A loop methionine stood out at the binding site on the target, a large ribosomal subunit protein uL11 C-terminal domain-containing protein: both CDR2 and CDR3 of the starting nanobody lay against it. Every structure and effect described here came from computational prediction, not measurement.

Target: MPVIVTVDTDTKDFKVEIGTPTVAALIAKETGIEKGSKMPGKEMAGDISFDSLVKVARLKMPSLKVKSLKSAVKTVIGTCVSMGISIDGKNPKEVLAEIDSGKYDDYLEKAT

Starting nanobody: QVQLQESGGGLVQAGGSLRLSCAASGRTLSDLIMGWYRQAPGKEREFVATISSNGWTGYADSVKGRFTISRDNAKNTVYLQMNSLKPEDTAVYYCAAVGVGRSRPLRDPSTYEYWGQGTQVTVSS

Co-folded model of the target and the binder:
Amino acid sequence: MPVIVTVDTDTKDFKVEIGTPTVAALIAKETGIEKGSKMPGKEMAGDISFDSLVKVARLKMPSLKVKSLKSAVKTVIGTCVSMGISIDGKNPKEVLAEIDSGKYDDYLEKAT
Amino acid sequence: QVQLQESGGGLVQAGGSLRLSCAASGRTLSDLIMGWYRQAPGKEREFVATISSNGWTGYADSVKGRFTISRDNAKNTVYLQMNSLKPEDTAVYYCAAVGVGRSRPLRDPSTYEYWGQGTQVTVSS
Repeated sequence: MPVIVTVDTDTKDFKVEIGTPTVAALIAKETGIEKGSKMPGKEMAGDISFDSLVKVARLKMPSLKVKSLKSAVKTVIGTCVSMGISIDGKNPKEVLAEIDSGKYDDYLEKAT
Repeated sequence: QVQLQESGGGLVQAGGSLRLSCAASGRTLSDLIMGWYRQAPGKEREFVATISSNGWTGYADSVKGRFTISRDNAKNTVYLQMNSLKPEDTAVYYCAAVGVGRSRPLRDPSTYEYWGQGTQVTVSS
């Protein structure tokens, strides 16, 4: 978990904030994969449901500085590719193509 | 509600090859993530390979480059082609399956809901 420390030099006060976890950390938590030696680059290690994928995207939208949930989801899918995470049992590149074709547009509008 | 039946095990000399099959019934493979696990005497069941519903694969480091998982949806069957076999590959090999819809670690045997009875592979030196 990233930690943000803010110091007020006039009052000597400290403010400690917990930032949101990285996309990779959230995916690892959702899928239950270990972060250690089992984080291979492109080999399949875990499966994430589309609902969990969208949950990660919604949580990270402010940090990703994107204007749509669809864009945030596509960014999270990119991390799934690098982590070896399938989406509802499909290769994430296939899911990305399905999103671009509009297959999930109704779902994503309701989840916005 | 899925039944899995392994076959193709046996005795083989080091350096040899075997092809394991896992026939599924009760449900089509197209909805399932499939895996192969193995268990040697006195050891825990360990991950060997996994294959997604559309053919994306993953392998344990110890078998990478020697073993190939594949699927044939028309035959409702998953295969494990094992080449360059070593005595260390001696184990009971299990086929396993799980559906989608919940986020899961695919290299953890506790993820899988359906298991075959296993087929023995013995590699002599």

In round 1, introducing S103A was predicted to impair binding severely. In CDR3, Ser103 had hydrogen-bonded to the target's Ser52 and Ser49 backbone while resting against its Glu30, Thr31 and Ile48. With alanine, the nanobody could not be placed reliably, suggesting that the hydroxyl had anchored the loop.

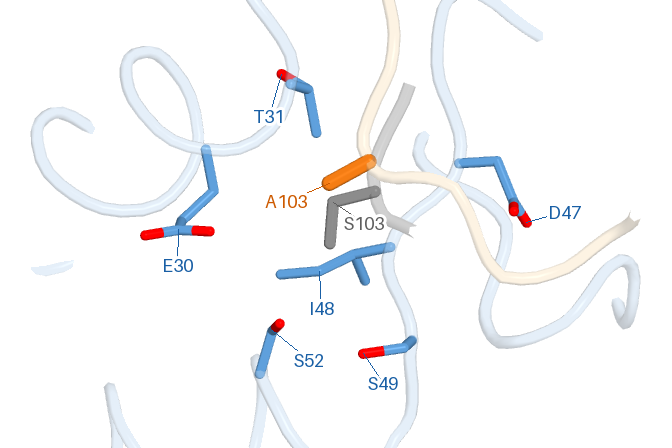
S103A near target Ser49 and Ser52, with the old side chain gray, the new one orange and target residues blue. These views use one predicted model apiece and draw its polar contacts as dashes; the text counts only contacts that most of the models share.

In round 2, T57A gave a stronger predicted binder, which became the current lead. This CDR2 position lost its backbone hydrogen bond to target Met44, but binder Asp61 gained a salt bridge to target Lys42, and binder Arg107 exchanged its salt bridge with target Glu43 for a bond to that residue's backbone. The smaller side chain may have let neighboring contacts resettle.

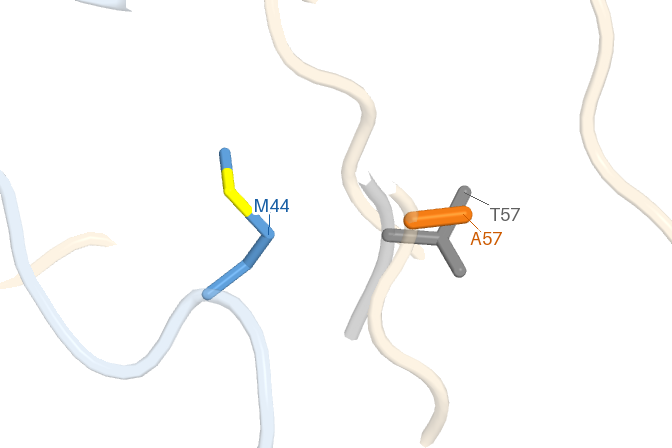
T57A beside target Met44.

Round 3's R102D/S103L was expected to bind far more weakly than the current lead, and yielded no dependable complex. Binder Arg102 had only grazed target Asp47 and Ser49. Aspartate there might repel the target's Asp47, while leucine lacked the hydroxyl of binder Ser103; either replacement could have contributed.

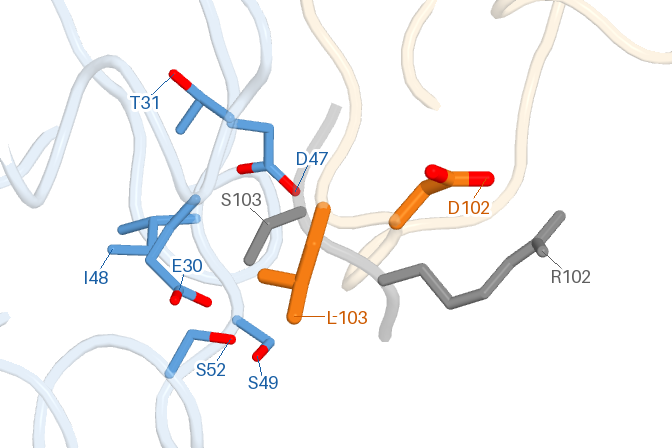
R102D/S103L laid onto the earlier design's pose, near target Asp47, Ser49 and Ser52.

In round 4, S53D had little effect on predicted binding and was not kept. This CDR2 residue retained its backbone hydrogen bond to target Gly89 but lost the side-chain one, which therefore seemed dispensable.

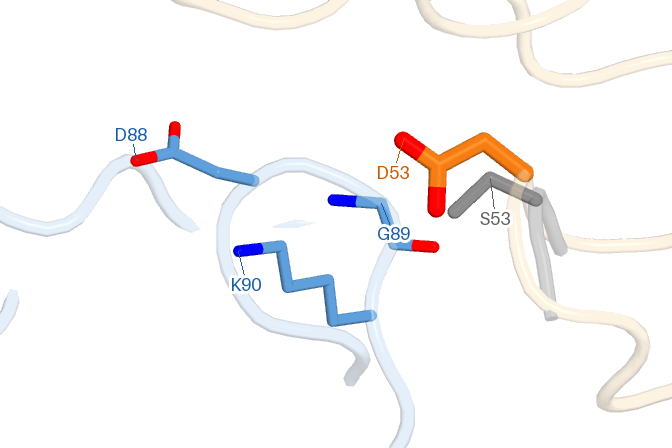
S53D beside target Asp88, Gly89 and Lys90.

Round 5 made N54S/A57V/R102N/S103K, a much weaker binder in the model. Binder Ser54 still bonded to target Asn91 and Glu94 and added bonds to target Gly89, while binder positions 57 and 102 stayed peripheral. Binder Lys103, however, lost the bonds to target Ser49 and Ser52. A side chain too long for that polar site was a plausible cause, though not an isolated one.

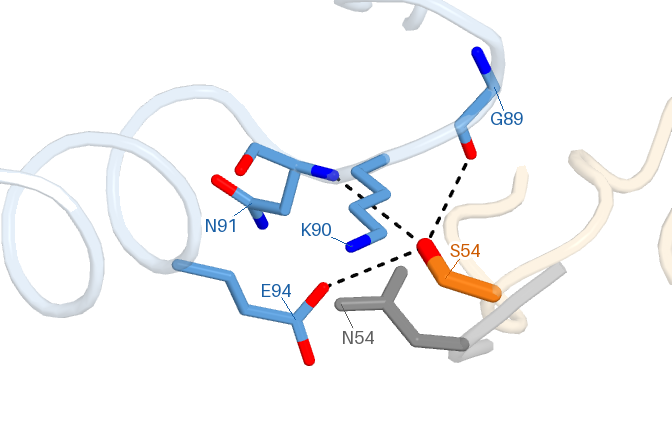
N54S among target Gly89, Lys90, Asn91 and Glu94.

In round 6, S52Q/W56N was expected to bind much more weakly. Binder Trp56 had spread across the target from Glu43 and Met44 to Gly84, Ile85, Ser86, Asn91 and Pro92; asparagine kept only the methionine contact. Binder Gln52 added a hydrogen bond to target Ser86, apparently too little to offset the lost packing.

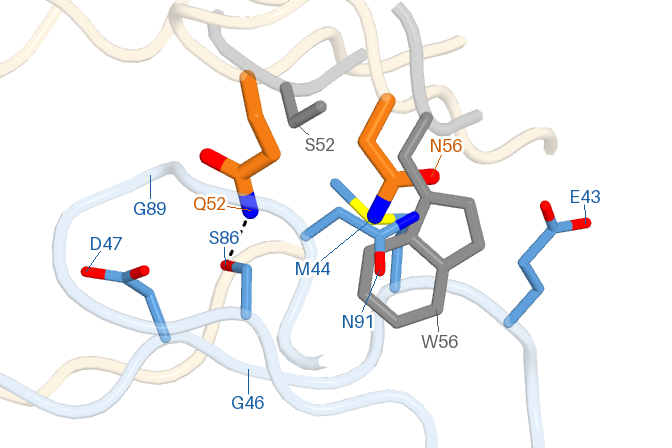
S52Q/W56N near target Met44, Ser86, Gly89 and Asn91.

Introducing I33L/R102Y/R104K/L106T in round 7 sharply impaired modelled binding. Binder Leu33 and Tyr102 preserved their predecessors' contacts, and binder Lys104 even gained a salt bridge to target Asp47. Binder Thr106 traded packing against target Ala45 for additional hydrogen bonds to the target backbone. Losing leucine's nonpolar bulk may have mattered, but the contacts did not explain so large a drop.

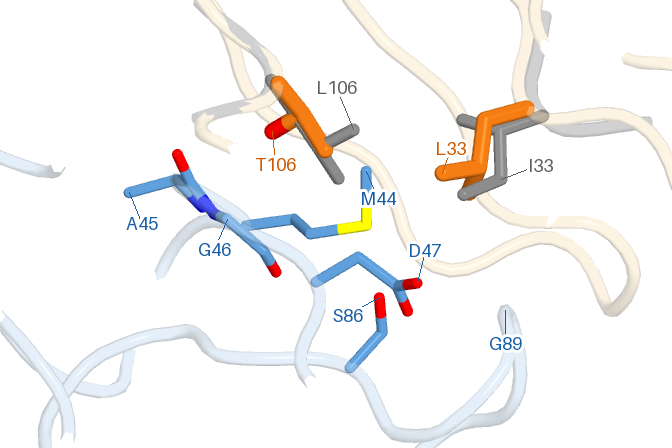
I33L/L106T near target Met44, Ala45, Asp47 and Gly89.

In round 8, S53T/N54D produced a stronger predicted binder and became the current lead. Binder Thr53 kept both hydrogen bonds to target Gly89 and added packing against it. Binder Asp54 gave up the bond to target Glu94, kept the one to the target's Asn91 backbone, and settled against target Lys90 and Asn91. Threonine's extra methyl or a negative charge near the lysine could have helped.

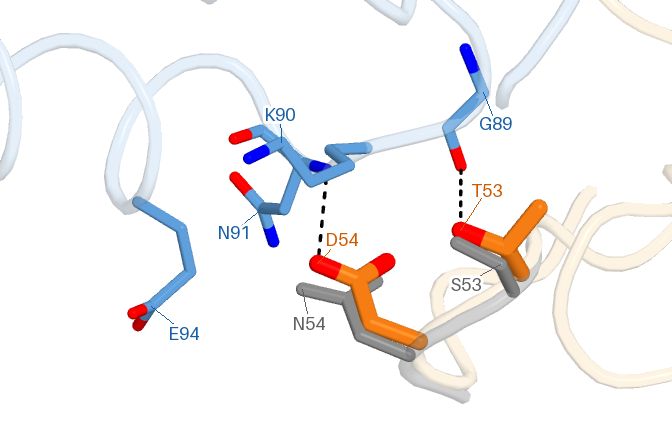
S53T/N54D beside target Gly89, Lys90, Asn91 and Glu94.

Round 9's A57G was expected to bind about as tightly as the current lead, so alanine stayed. Both residues only brushed target Glu43 and Met44, suggesting that the methyl group contributed little.

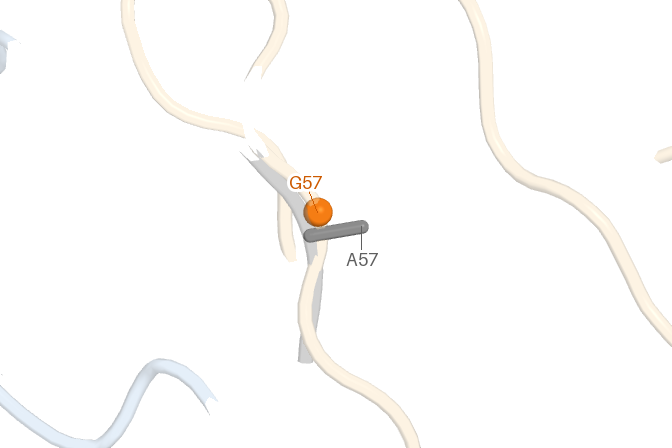
A57G, with no target residue close enough to be drawn.

In round 10, D54L greatly impaired predicted binding. Leucine lost aspartate's hydrogen bond to the target's Asn91 backbone and its close fit against target Lys90. A hydrocarbon side chain cannot accept a hydrogen bond, which probably made it a poor match for this polar loop.

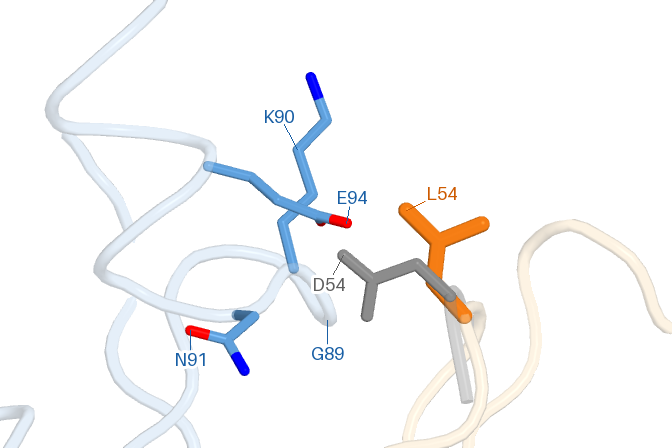
D54L near target Lys90, Asn91 and Glu94.

In round 11, W56M was a roughly equal binder by prediction and was not adopted. Methionine lost tryptophan's contacts with target Gly84 and Ile85 but still covered target Met44, Ser86, Asn91 and Pro92. A long nonpolar side chain thus appeared sufficient, even without an aromatic ring.

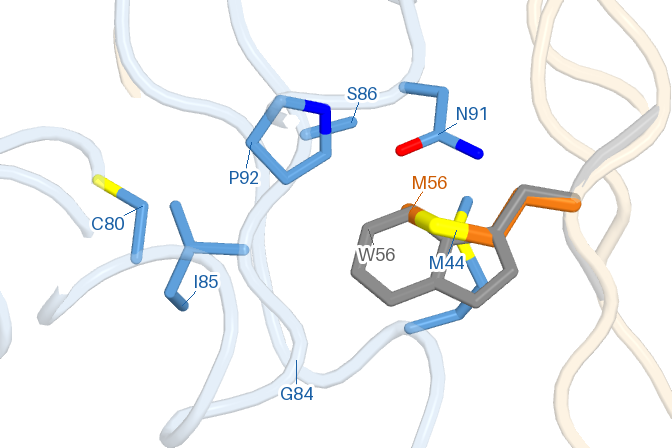
W56M among target Met44, Ser86, Asn91 and Pro92.

Round 12's W56Q/R107I was expected to bind far less tightly. Binder Gln56 hydrogen-bonded to target Asn91 but no longer covered target Gly84 through Ser86, or Pro92. Binder Ile107 lost arginine's bond to the target's Met44 backbone. Reduced packing in CDR2 and a missing polar link in CDR3 were both reasonable explanations.

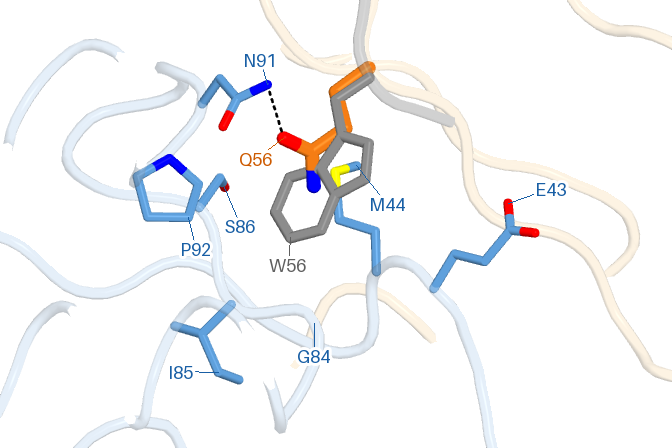
W56Q near target Met44, Ser86, Asn91 and Pro92.

Introducing A57T/P105G/L106F/E113D in round 13 strongly reduced computed binding. Binder Thr57 reversed an earlier favorable replacement, and binder Asp113 had no lasting target contact. Binder Gly105 gained a backbone bond to target Thr31 but lost proline's packing against target Gly32 and Ile33, while binder Phe106 lost packing against target Ala45. Glycine may also have loosened CDR3, but these effects could not be separated.

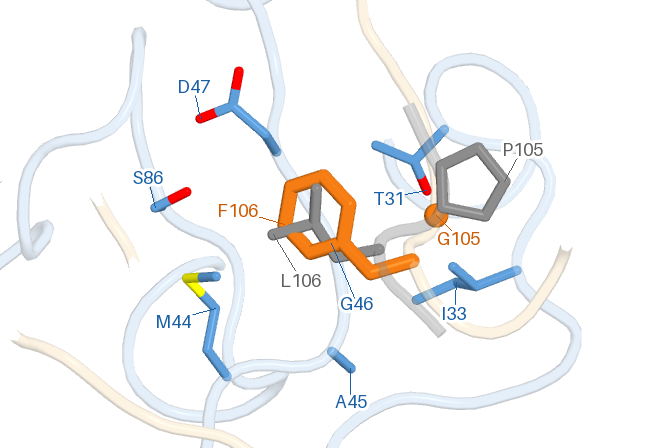
P105G/L106F near target Thr31, Ile33, Met44 and Ala45.

In round 14, D54S/P105V was a much weaker predicted binder. Binder Ser54 held the bond to the target's Asn91 backbone but lost the packing there and at target Lys90. Binder Val105 kept proline's contacts and added a backbone bond to target Thr31. These modest shifts explained little; the loss of aspartate's charge or proline's rigidity may have counted.

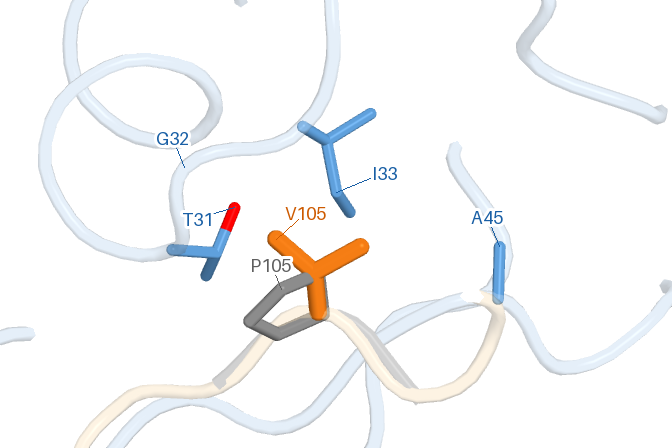
P105V beside target Thr31, Gly32 and Ile33.

Round 15's G99L/V100R/R102S/S103N was expected to bind more tightly and became the current lead. Binder Ser102 hydrogen-bonded to target Asp47 through both backbone and side chain, where arginine had hardly made contact, and the backbones of binder Gly101 and Asn103 also bonded to that residue. The asparagine side chain engaged target Ser49 and Ser52, taking over serine's polar role. Binder Arg100 lay against target Asp88, as valine had, now with a complementary charge, while binder Leu99 only skimmed the surface. The richer hydrogen-bond network probably helped, though no single replacement could be credited.

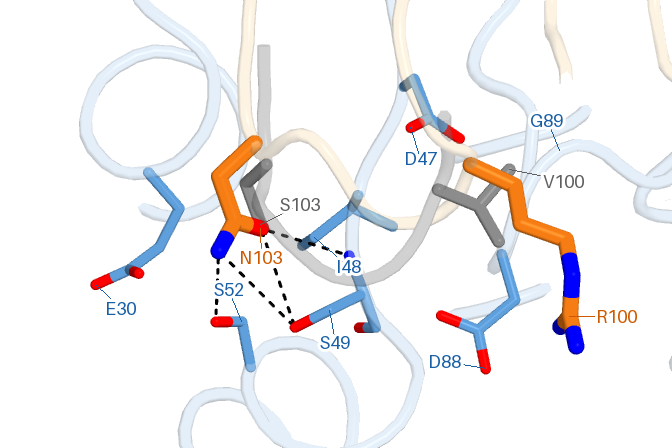
V100R/S103N near target Asp47, Ser49, Ser52 and Asp88.

In round 16, I33Y/L106S severely impaired predicted binding and left the complex's arrangement uncertain. The binder's Ile33, in CDR1, had rested against target Met44, Asp47 and Gly89, and its Leu106 along target Met44 through Asp47. Tyrosine may have crowded this shared surface, and serine may have left it underfilled.

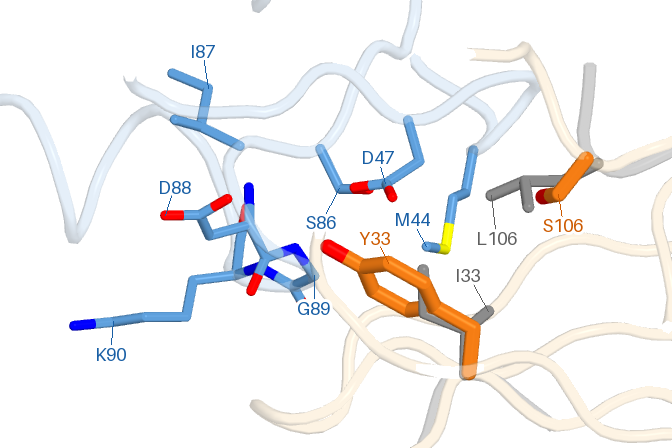
I33Y/L106S laid onto the earlier design's pose, near target Met44, Asp47 and Gly89.

In round 17, I33K gave a far weaker binder in the model, again without a trustworthy placement. Although target Asp47 offered an opposite charge nearby, lysine apparently could not substitute for isoleucine's compact nonpolar packing against target Met44, Asp47 and Gly89.

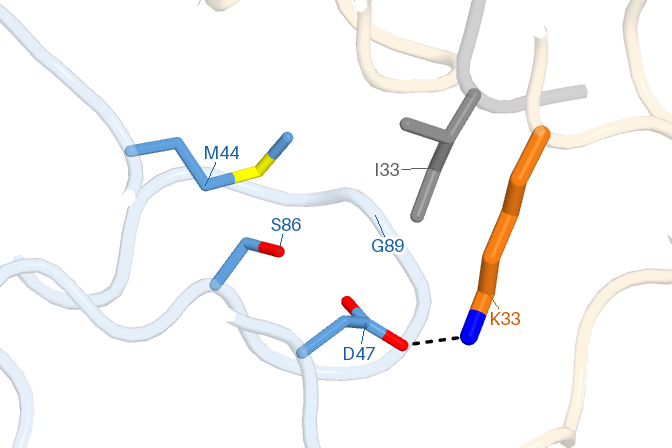
I33K near target Met44, Asp47, Ser86 and Gly89.

The best design overall was the lead from round 15. It carried S53T/N54D/T57A/G99L/V100R/R102S/S103N, had a confidently modelled interface, and was predicted to bind far better than the starting nanobody.

Final design: QVQLQESGGGLVQAGGSLRLSCAASGRTLSDLIMGWYRQAPGKEREFVATISTDGWAGYADSVKGRFTISRDNAKNTVYLQMNSLKPEDTAVYYCAAVLRGSNRPLRDPSTYEYWGQGTQVTVSS

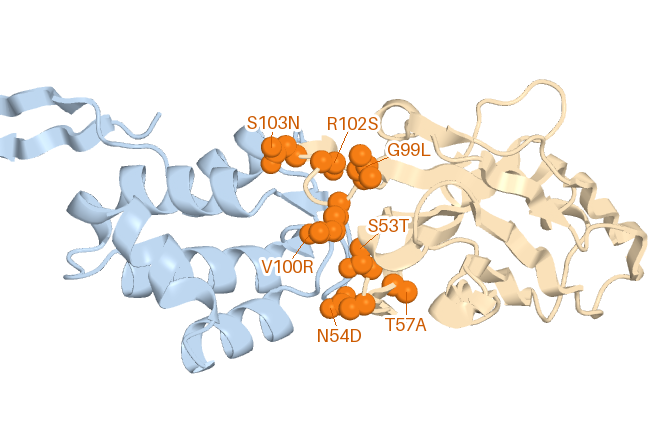
The whole final complex, with the target pale blue, the binder pale orange and side chains that differ from the start as orange spheres.

For this target, the predictions favored nonpolar packing around its Met44, flanked by hydrogen bonds. On the binder, that meant a compact aliphatic residue like Ile33, a large nonpolar residue at position 56 (tryptophan or methionine), and Leu106, although that leucine was only ever replaced in combination. In CDR2, they favored Thr53 with Asp54 against the target's Gly89 to Asn91 loop, and a small residue, alanine or glycine, at position 57. In CDR3, they favored serine or asparagine at position 103 to reach target Ser49 and Ser52, with binder positions 101 to 104 bonding to target Asp47 and binder Pro105 and Arg107 retained.

The clearest things to avoid in the binder were lysine at position 33, leucine at 54 and loss of the short polar side chain at 103. Polar residues at 56 or 106 also looked unfavorable, but that evidence came only from variants with several replacements.